Client: The target is a PemK-like protein from the Terrabacteria group. Its site combines a helix with nearby loops and a bit of strand.

Target sequence: MVSQGDIFYVNFNPSRGHEQMNRRPAIALSNDLVCQTSNMTIVAPISSTERNFPMYHRLNSSQTIHGKVLLDQTIALDLRARHVTDEAIVDHVSREELEEIITLYKLLFSIDDE

Starting minibinder, 91 residues: MLTRREQLERNVRRTVNFLRKIMRSKLEANGLGPLIEDQEETIDRELREWAREALASGKPVDRDDVGEAAERTWAVVRREAERLKRERGLQ

This is the structural model for those sequences.
Amino acid sequence: MVSQGDIFYVNFNPSRGHEQMNRRPAIALSNDLVCQTSNMTIVAPISSTERNFPMYHRLNSSQTIHGKVLLDQTIALDLRARHVTDEAIVDHVSREELEEIITLYKLLFSIDDE
Amino acid sequence: MLTRREQLERNVRRTVNFLRKIMRSKLEANGLGPLIEDQEETIDRELREWAREALASGKPVDRDDVGEAAERTWAVVRREAERLKRERGLQ
Repeated sequence: MVSQGDIFYVNFNPSRGHEQMNRRPAIALSNDLVCQTSNMTIVAPISSTERNFPMYHRLNSSQTIHGKVLLDQTIALDLRARHVTDEAIVDHVSREELEEIITLYKLLFSIDDE
Repeated sequence: MLTRREQLERNVRRTVNFLRKIMRSKLEANGLGPLIEDQEETIDRELREWAREALASGKPVDRDDVGEAAERTWAVVRREAERLKRERGLQ
């Protein structure tokens, strides 16, 4: 079962069936209790892009998966409907790094002053 | 409906406000949280300079411009914060 902070492979476009070339690494961001009750998990893709942007977080505690978490490109997915199992989990981030990621992600929702 | 110039001014102002929050978040993430208040003047100075350049260019602000602004500002802020941390004997 994918938990918050796990890094796993998922097909972002399953409407085309079993397209193995569309499996991309992603990180689970939403709270586990919320996911258990709603069946929806907010995930962000992980990319090897060299492009810099303040909402791209470079992974720093993962063991095998490297790259940047694209926090401006999150999507909510029903992982059970996509048949994502424990076999898809390939890495995770430390609690400290997860806190950094979530703190940065919350800035997307900051409200500007006039 | 805003003019093109008004749209640019609004976007530059919004970018500055957002990047100020990003700089504070980066200081926290790098163990420099206690120095955030000391860095406010540096953050404001660097972002005002970027804003002046962006307004003078007249071009719309895009993702690469924001990324470059963030990296440029952070380079100065981090260097000054780390210098101050050493001067004060902080861990």

Consultant: All structures and binding outcomes here are computed predictions, not measurements. Each variant makes swaps in the binder and is compared with the incumbent, the best design so far.

Client: Binder Arg13 grazes target Glu114, Leu19 rests on target Pro54, and Asp64 forms a salt bridge with target Arg51. Is binding predicted to be better with R13Y+L19I+D64E?

Consultant: No, far worse. No reliable pose emerges. Reshaping the Pro54 contact or lengthening the acid might spoil the fit, but the swaps cannot be separated.

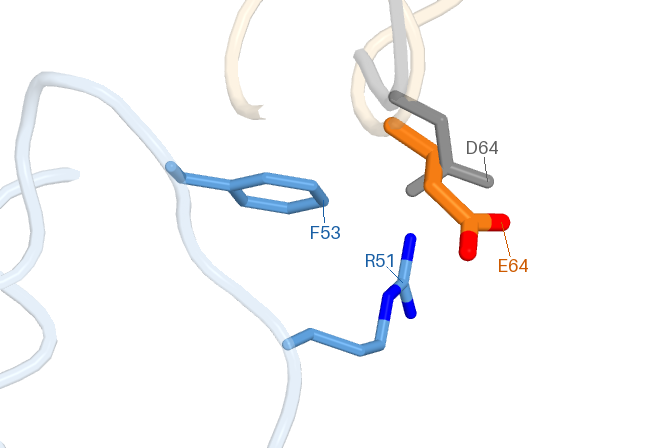
D64E beside target Arg51 and Phe53, with the old side chain gray, the new one orange and target residues blue. Each close-up shows one of several predicted models, with close polar atoms joined by dashes; only those that persist from model to model count as bonds in the text.

Client: Binder Phe18 lies against target Met55 and Leu107, Ala70 meets target Pro54, and Glu71 hydrogen-bonds to target Asn52. Does F18M+A70I+E71Q make a weaker predicted binder?

Consultant: Yes, much weaker, and its placement is uncertain. Losing an aromatic ring or crowding the proline could be responsible.

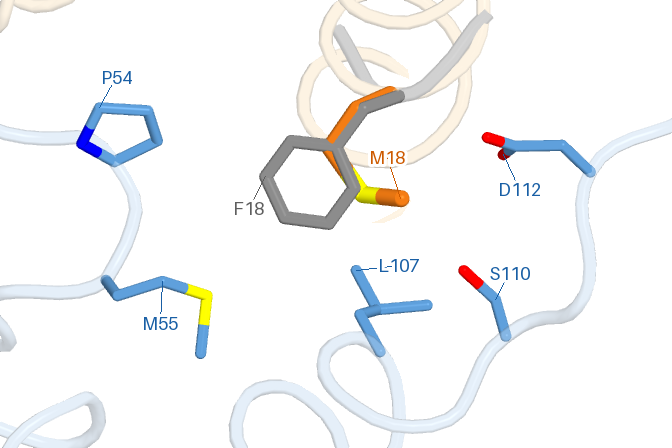
F18M, overlaid on the earlier pose, with target Pro54, Met55 and Leu107.

Client: Judge K21S+D64M+V66A. Binder Lys21 touches target Leu107 and hydrogen-bonds to Ser110, Asp64 pairs with target Arg51, and Val66 contacts target Phe53 and Pro54. Does modelled binding drop?

Consultant: Yes, sharply, leaving no dependable pose. Two charges and some nonpolar surface disappear together, and any of them may matter.

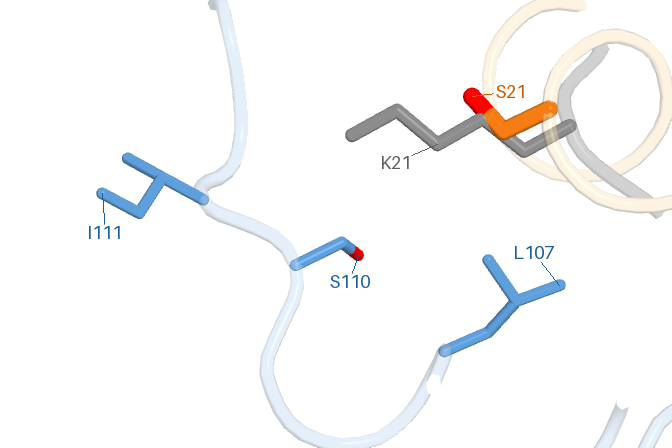
K21S near target Leu107, Ser110 and Ile111.

Client: K21Y+R63D replaces that same lysine and binder Arg63, which lies against target Arg51 and Phe53 and hydrogen-bonds to Tyr56. Should it bind better?

Consultant: No, the prediction is far worse, with no trustworthy pose. An acid might seem a better neighbour for target Arg51, but any benefit fails to show in this pair.

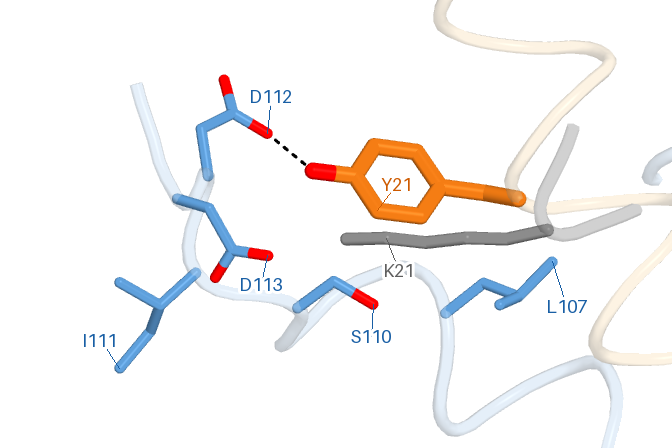
K21Y near target Leu107, Ser110 and Asp112.

Client: Binder Leu19 and Ala70 both touch target Pro54, while Glu71 bonds to target Asn52. Does L19Q+A70L+E71D weaken predicted binding?

Consultant: Yes, greatly. The new contacts are uncertain, though added polarity or bulk may fit poorly around the nonpolar proline ring.

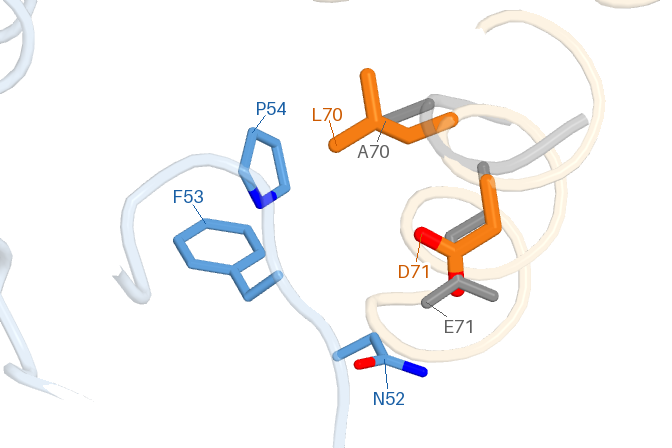
E71D and A70L, overlaid on the earlier pose, with target Asn52, Phe53 and Pro54.

Client: Judge A29G, where the binder's alanine rests against target Glu100. Does computed binding drop?

Consultant: Yes, it drops, and the binder cannot be placed reliably. Glycine removes the contacting methyl group and may also loosen the binder's first helix.

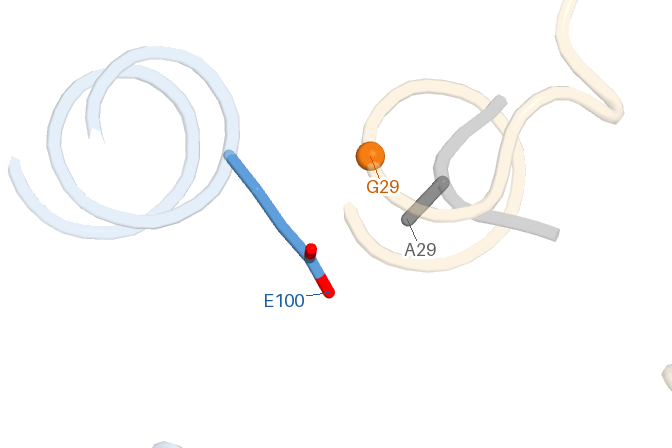
A29G beside target Glu100.

Client: Binder Asn17 brushes target Asp113, and Lys21 meets target Leu107 and Ser110. Is better binding expected with N17R+K21F?

Consultant: No, far worse, without a credible pose. Phenylalanine cannot make lysine's hydrogen bond, a plausible cost, although the arginine could contribute too.

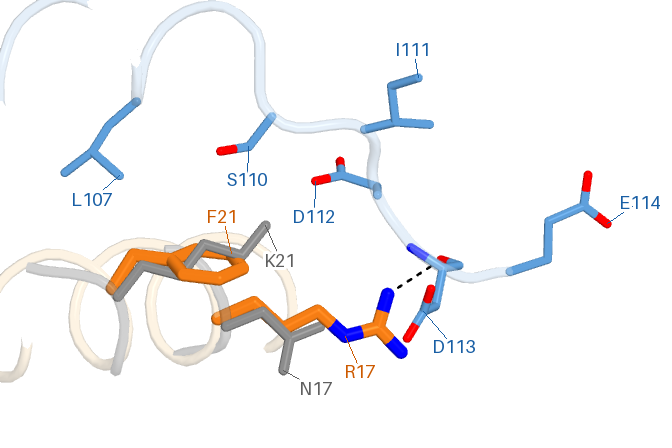
K21F and N17R with target Leu107, Ser110 and Asp113.

Client: R63N alone changes the binder arginine beside target Arg51, Phe53 and Tyr56. Is this a weaker binder?

Consultant: Yes, much weaker in the prediction, with no settled placement. Asparagine is neutral and probably too short to maintain those contacts, which seem to outweigh any repulsion from Arg51.

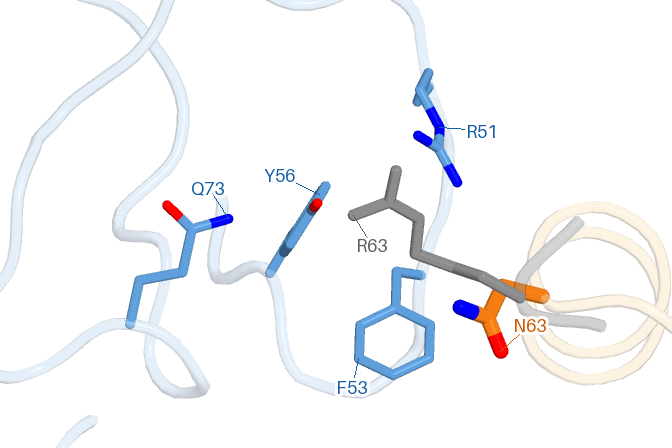
R63N among target Arg51, Phe53, Tyr56 and Gln73.

Client: Judge E71D alone. The binder's glutamate both leans on target Asn52 and hydrogen-bonds to it. Does predicted binding drop?

Consultant: No, it holds about steady. Aspartate keeps the hydrogen bond and loses the packing, suggesting some tolerance here. The starting design remains the incumbent.

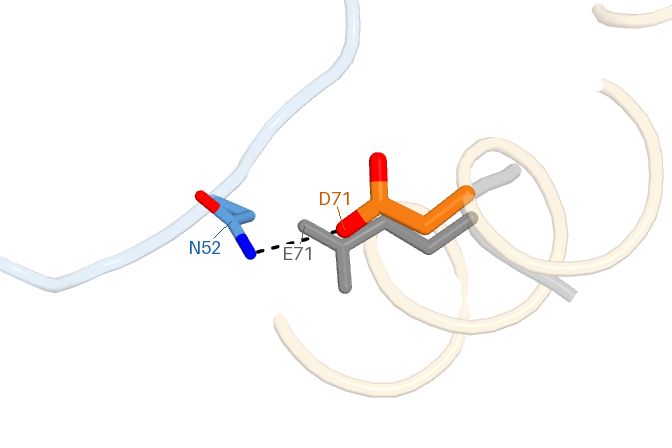
E71D beside target Asn52.

Client: Back at binder Arg63, next to target Phe53 and Tyr56, does R63Y give better modelled binding?

Consultant: No, far worse, and the pose is unreliable. Bulk alone apparently cannot substitute for a flexible, positively charged chain.

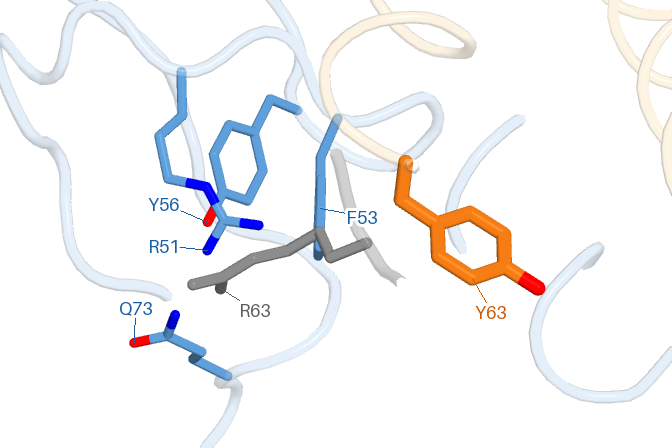
R63Y among target Arg51, Phe53, Tyr56 and Gln73.

Client: Binder Leu19, Val66 and Glu71 together cover the target loop from Asn52 to Pro54. Does L19F+V66S+E71R weaken binding?

Consultant: Yes, it is predicted to be far weaker, with no clear docking. Serine may give up useful nonpolar contact with target Phe53 and Pro54, but its effect is not isolated.

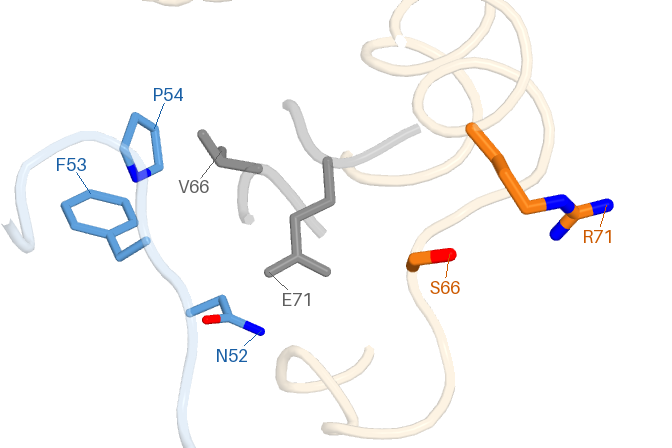
V66S and E71R, overlaid on the earlier pose, with target Asn52, Phe53 and Pro54.

Client: Judge I22Y. The binder's isoleucine touches target Pro54 and Leu107. Does predicted binding drop?

Consultant: No, it climbs, making this the incumbent. Tyrosine keeps both contacts and reaches target Leu104, so its ring probably fills more of the hydrophobic surface between loop and helix. Binder Phe18 shifts from target Met55 to Pro54, and binder Lys21 loses its packing against target Ser110.

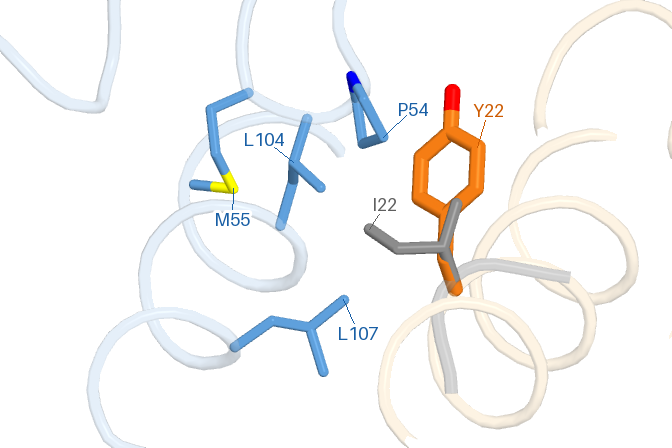
I22Y with target Pro54, Met55, Leu104 and Leu107.

Client: With I22Y retained, binder Ser25 only skims target Thr103, and Arg63 still meets target Arg51, Phe53 and Tyr56. Is computed binding better with S25W+R63K?

Consultant: Yes, better, and both swaps carry forward. Trp25 lies across target Glu100, Thr103, Leu104 and Leu107, hydrogen-bonding to Thr103. Lys63 keeps arginine's contacts and adds a salt bridge to target Asp72. Binder Phe18 regains target Met55, while binder Lys21 settles back against target Ser110 and pairs with Asp112. Broader helix coverage and better charge pairing could both help, so neither swap gets sole credit.

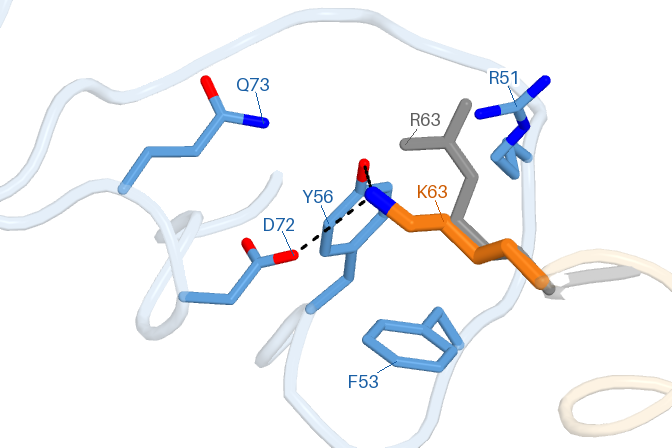
R63K with target Arg51, Phe53, Tyr56 and Asp72.

Client: In this incumbent, binder Arg13 and Ala29 scarcely reach target Glu114 and Glu100, respectively, and Glu71 bonds to target Asn52. Does R13K+A29N+E71L make a weaker binder?

Consultant: No, a stronger one by prediction, and it becomes the incumbent. Asn29 touches and hydrogen-bonds to target Glu100, Leu71 rests on target Asn52 without the hydrogen bond, and Lys13 stays peripheral. The new bond may help, as might leucine's taste for helices, but their shares are unknown.

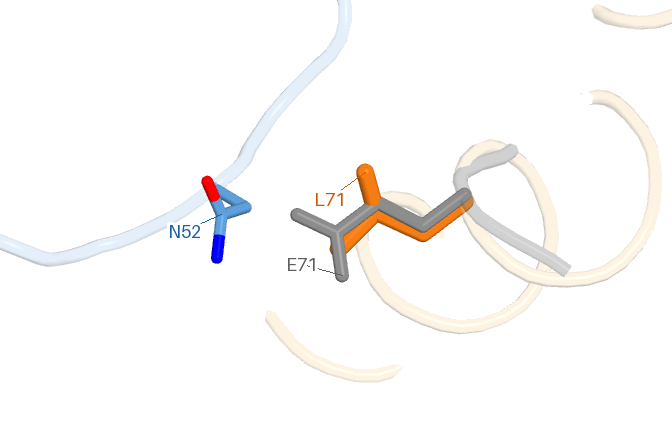
E71L beside target Asn52.

Client: Judge N29S+K63L+A70E. Binder Asn29 bonds to target Glu100, Lys63 to target Tyr56 and Asp72, and Ala70 touches target Pro54. Does expected binding drop?

Consultant: Yes, steeply, and no convincing pose remains. Leucine cannot supply lysine's polar bonds, serine has less reach, and glutamate puts charge beside the proline. Any of these could hurt.

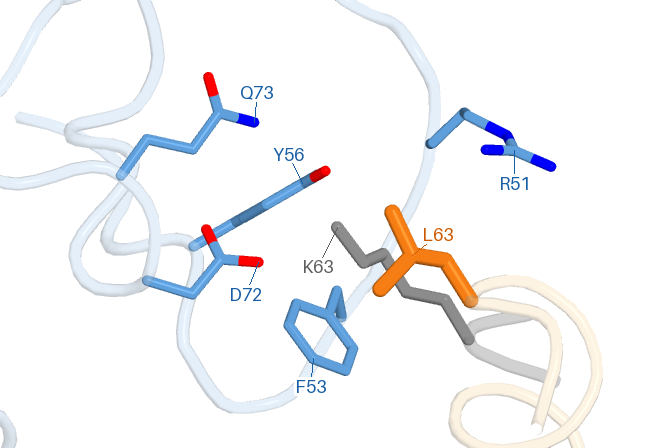
K63L with target Arg51, Phe53, Tyr56 and Asp72.

Client: Binder Ala70 and Leu71 sit against target Pro54 and Asn52, respectively. Is predicted binding better with A70L+L71H?

Consultant: No, far worse. Leu70 still touches Pro54, but His71 has no steady target contact, and binder Lys21 loses its hydrogen bond to target Ser110. Extra bulk at 70 may displace the binder, although histidine could share the blame.

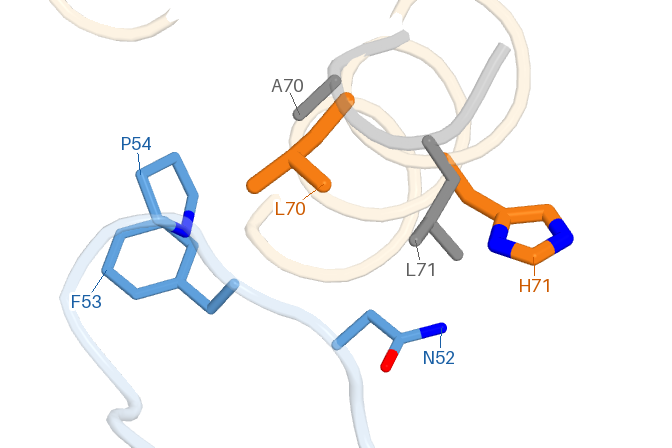
A70L and L71H with target Asn52, Phe53 and Pro54.

Client: Which design comes out best overall?

Consultant: The one carrying R13K+I22Y+S25W+A29N+R63K+E71L. It is predicted to bind far better than the start, with a confidently modelled interface.

Final sequence: MLTRREQLERNVKRTVNFLRKYMRWKLENNGLGPLIEDQEETIDRELREWAREALASGKPVDKDDVGEAALRTWAVVRREAERLKRERGLQ

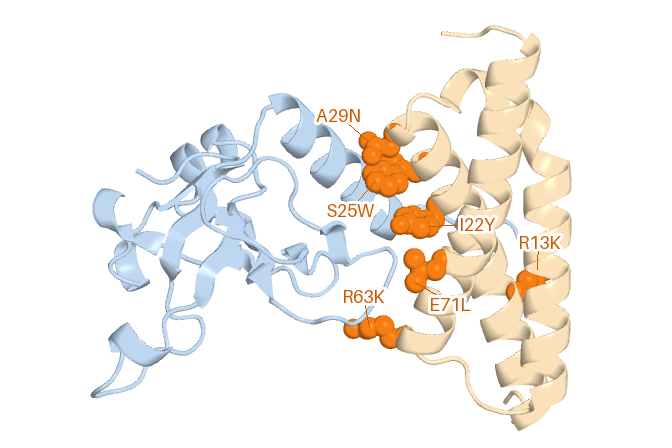
The whole final complex, with the target pale blue, the binder pale orange and side chains that differ from the start as orange spheres.

Client: What does this target want from a binder?

Consultant: The predictions favor aromatic side chains on the binder's first helix: Phe18, Tyr22 and Trp25 together cover target Pro54, Met55, Leu104 and Leu107. Polar partners flank them, with binder Asn29 meeting target Glu100 and binder Lys21 engaging target Ser110, Asp112 and the Ile111 backbone.

On the binder's third helix, they favor a long, positive side chain at 63, where lysine reaches target Tyr56 and Asp72. Binder Asp64 pairs with target Arg51, while compact, nonpolar Val66 and Ala70 fit against the target's Phe53 and Pro54 loop. Binder position 71 accepts an acid or leucine beside target Asn52.

They argue against asparagine or tyrosine at binder position 63 and glycine at 29. Enlarging Ala70 or replacing Phe18, Leu19, Lys21, Asp64 or Val66 in the binder also looks risky, though that evidence comes only from combined swaps.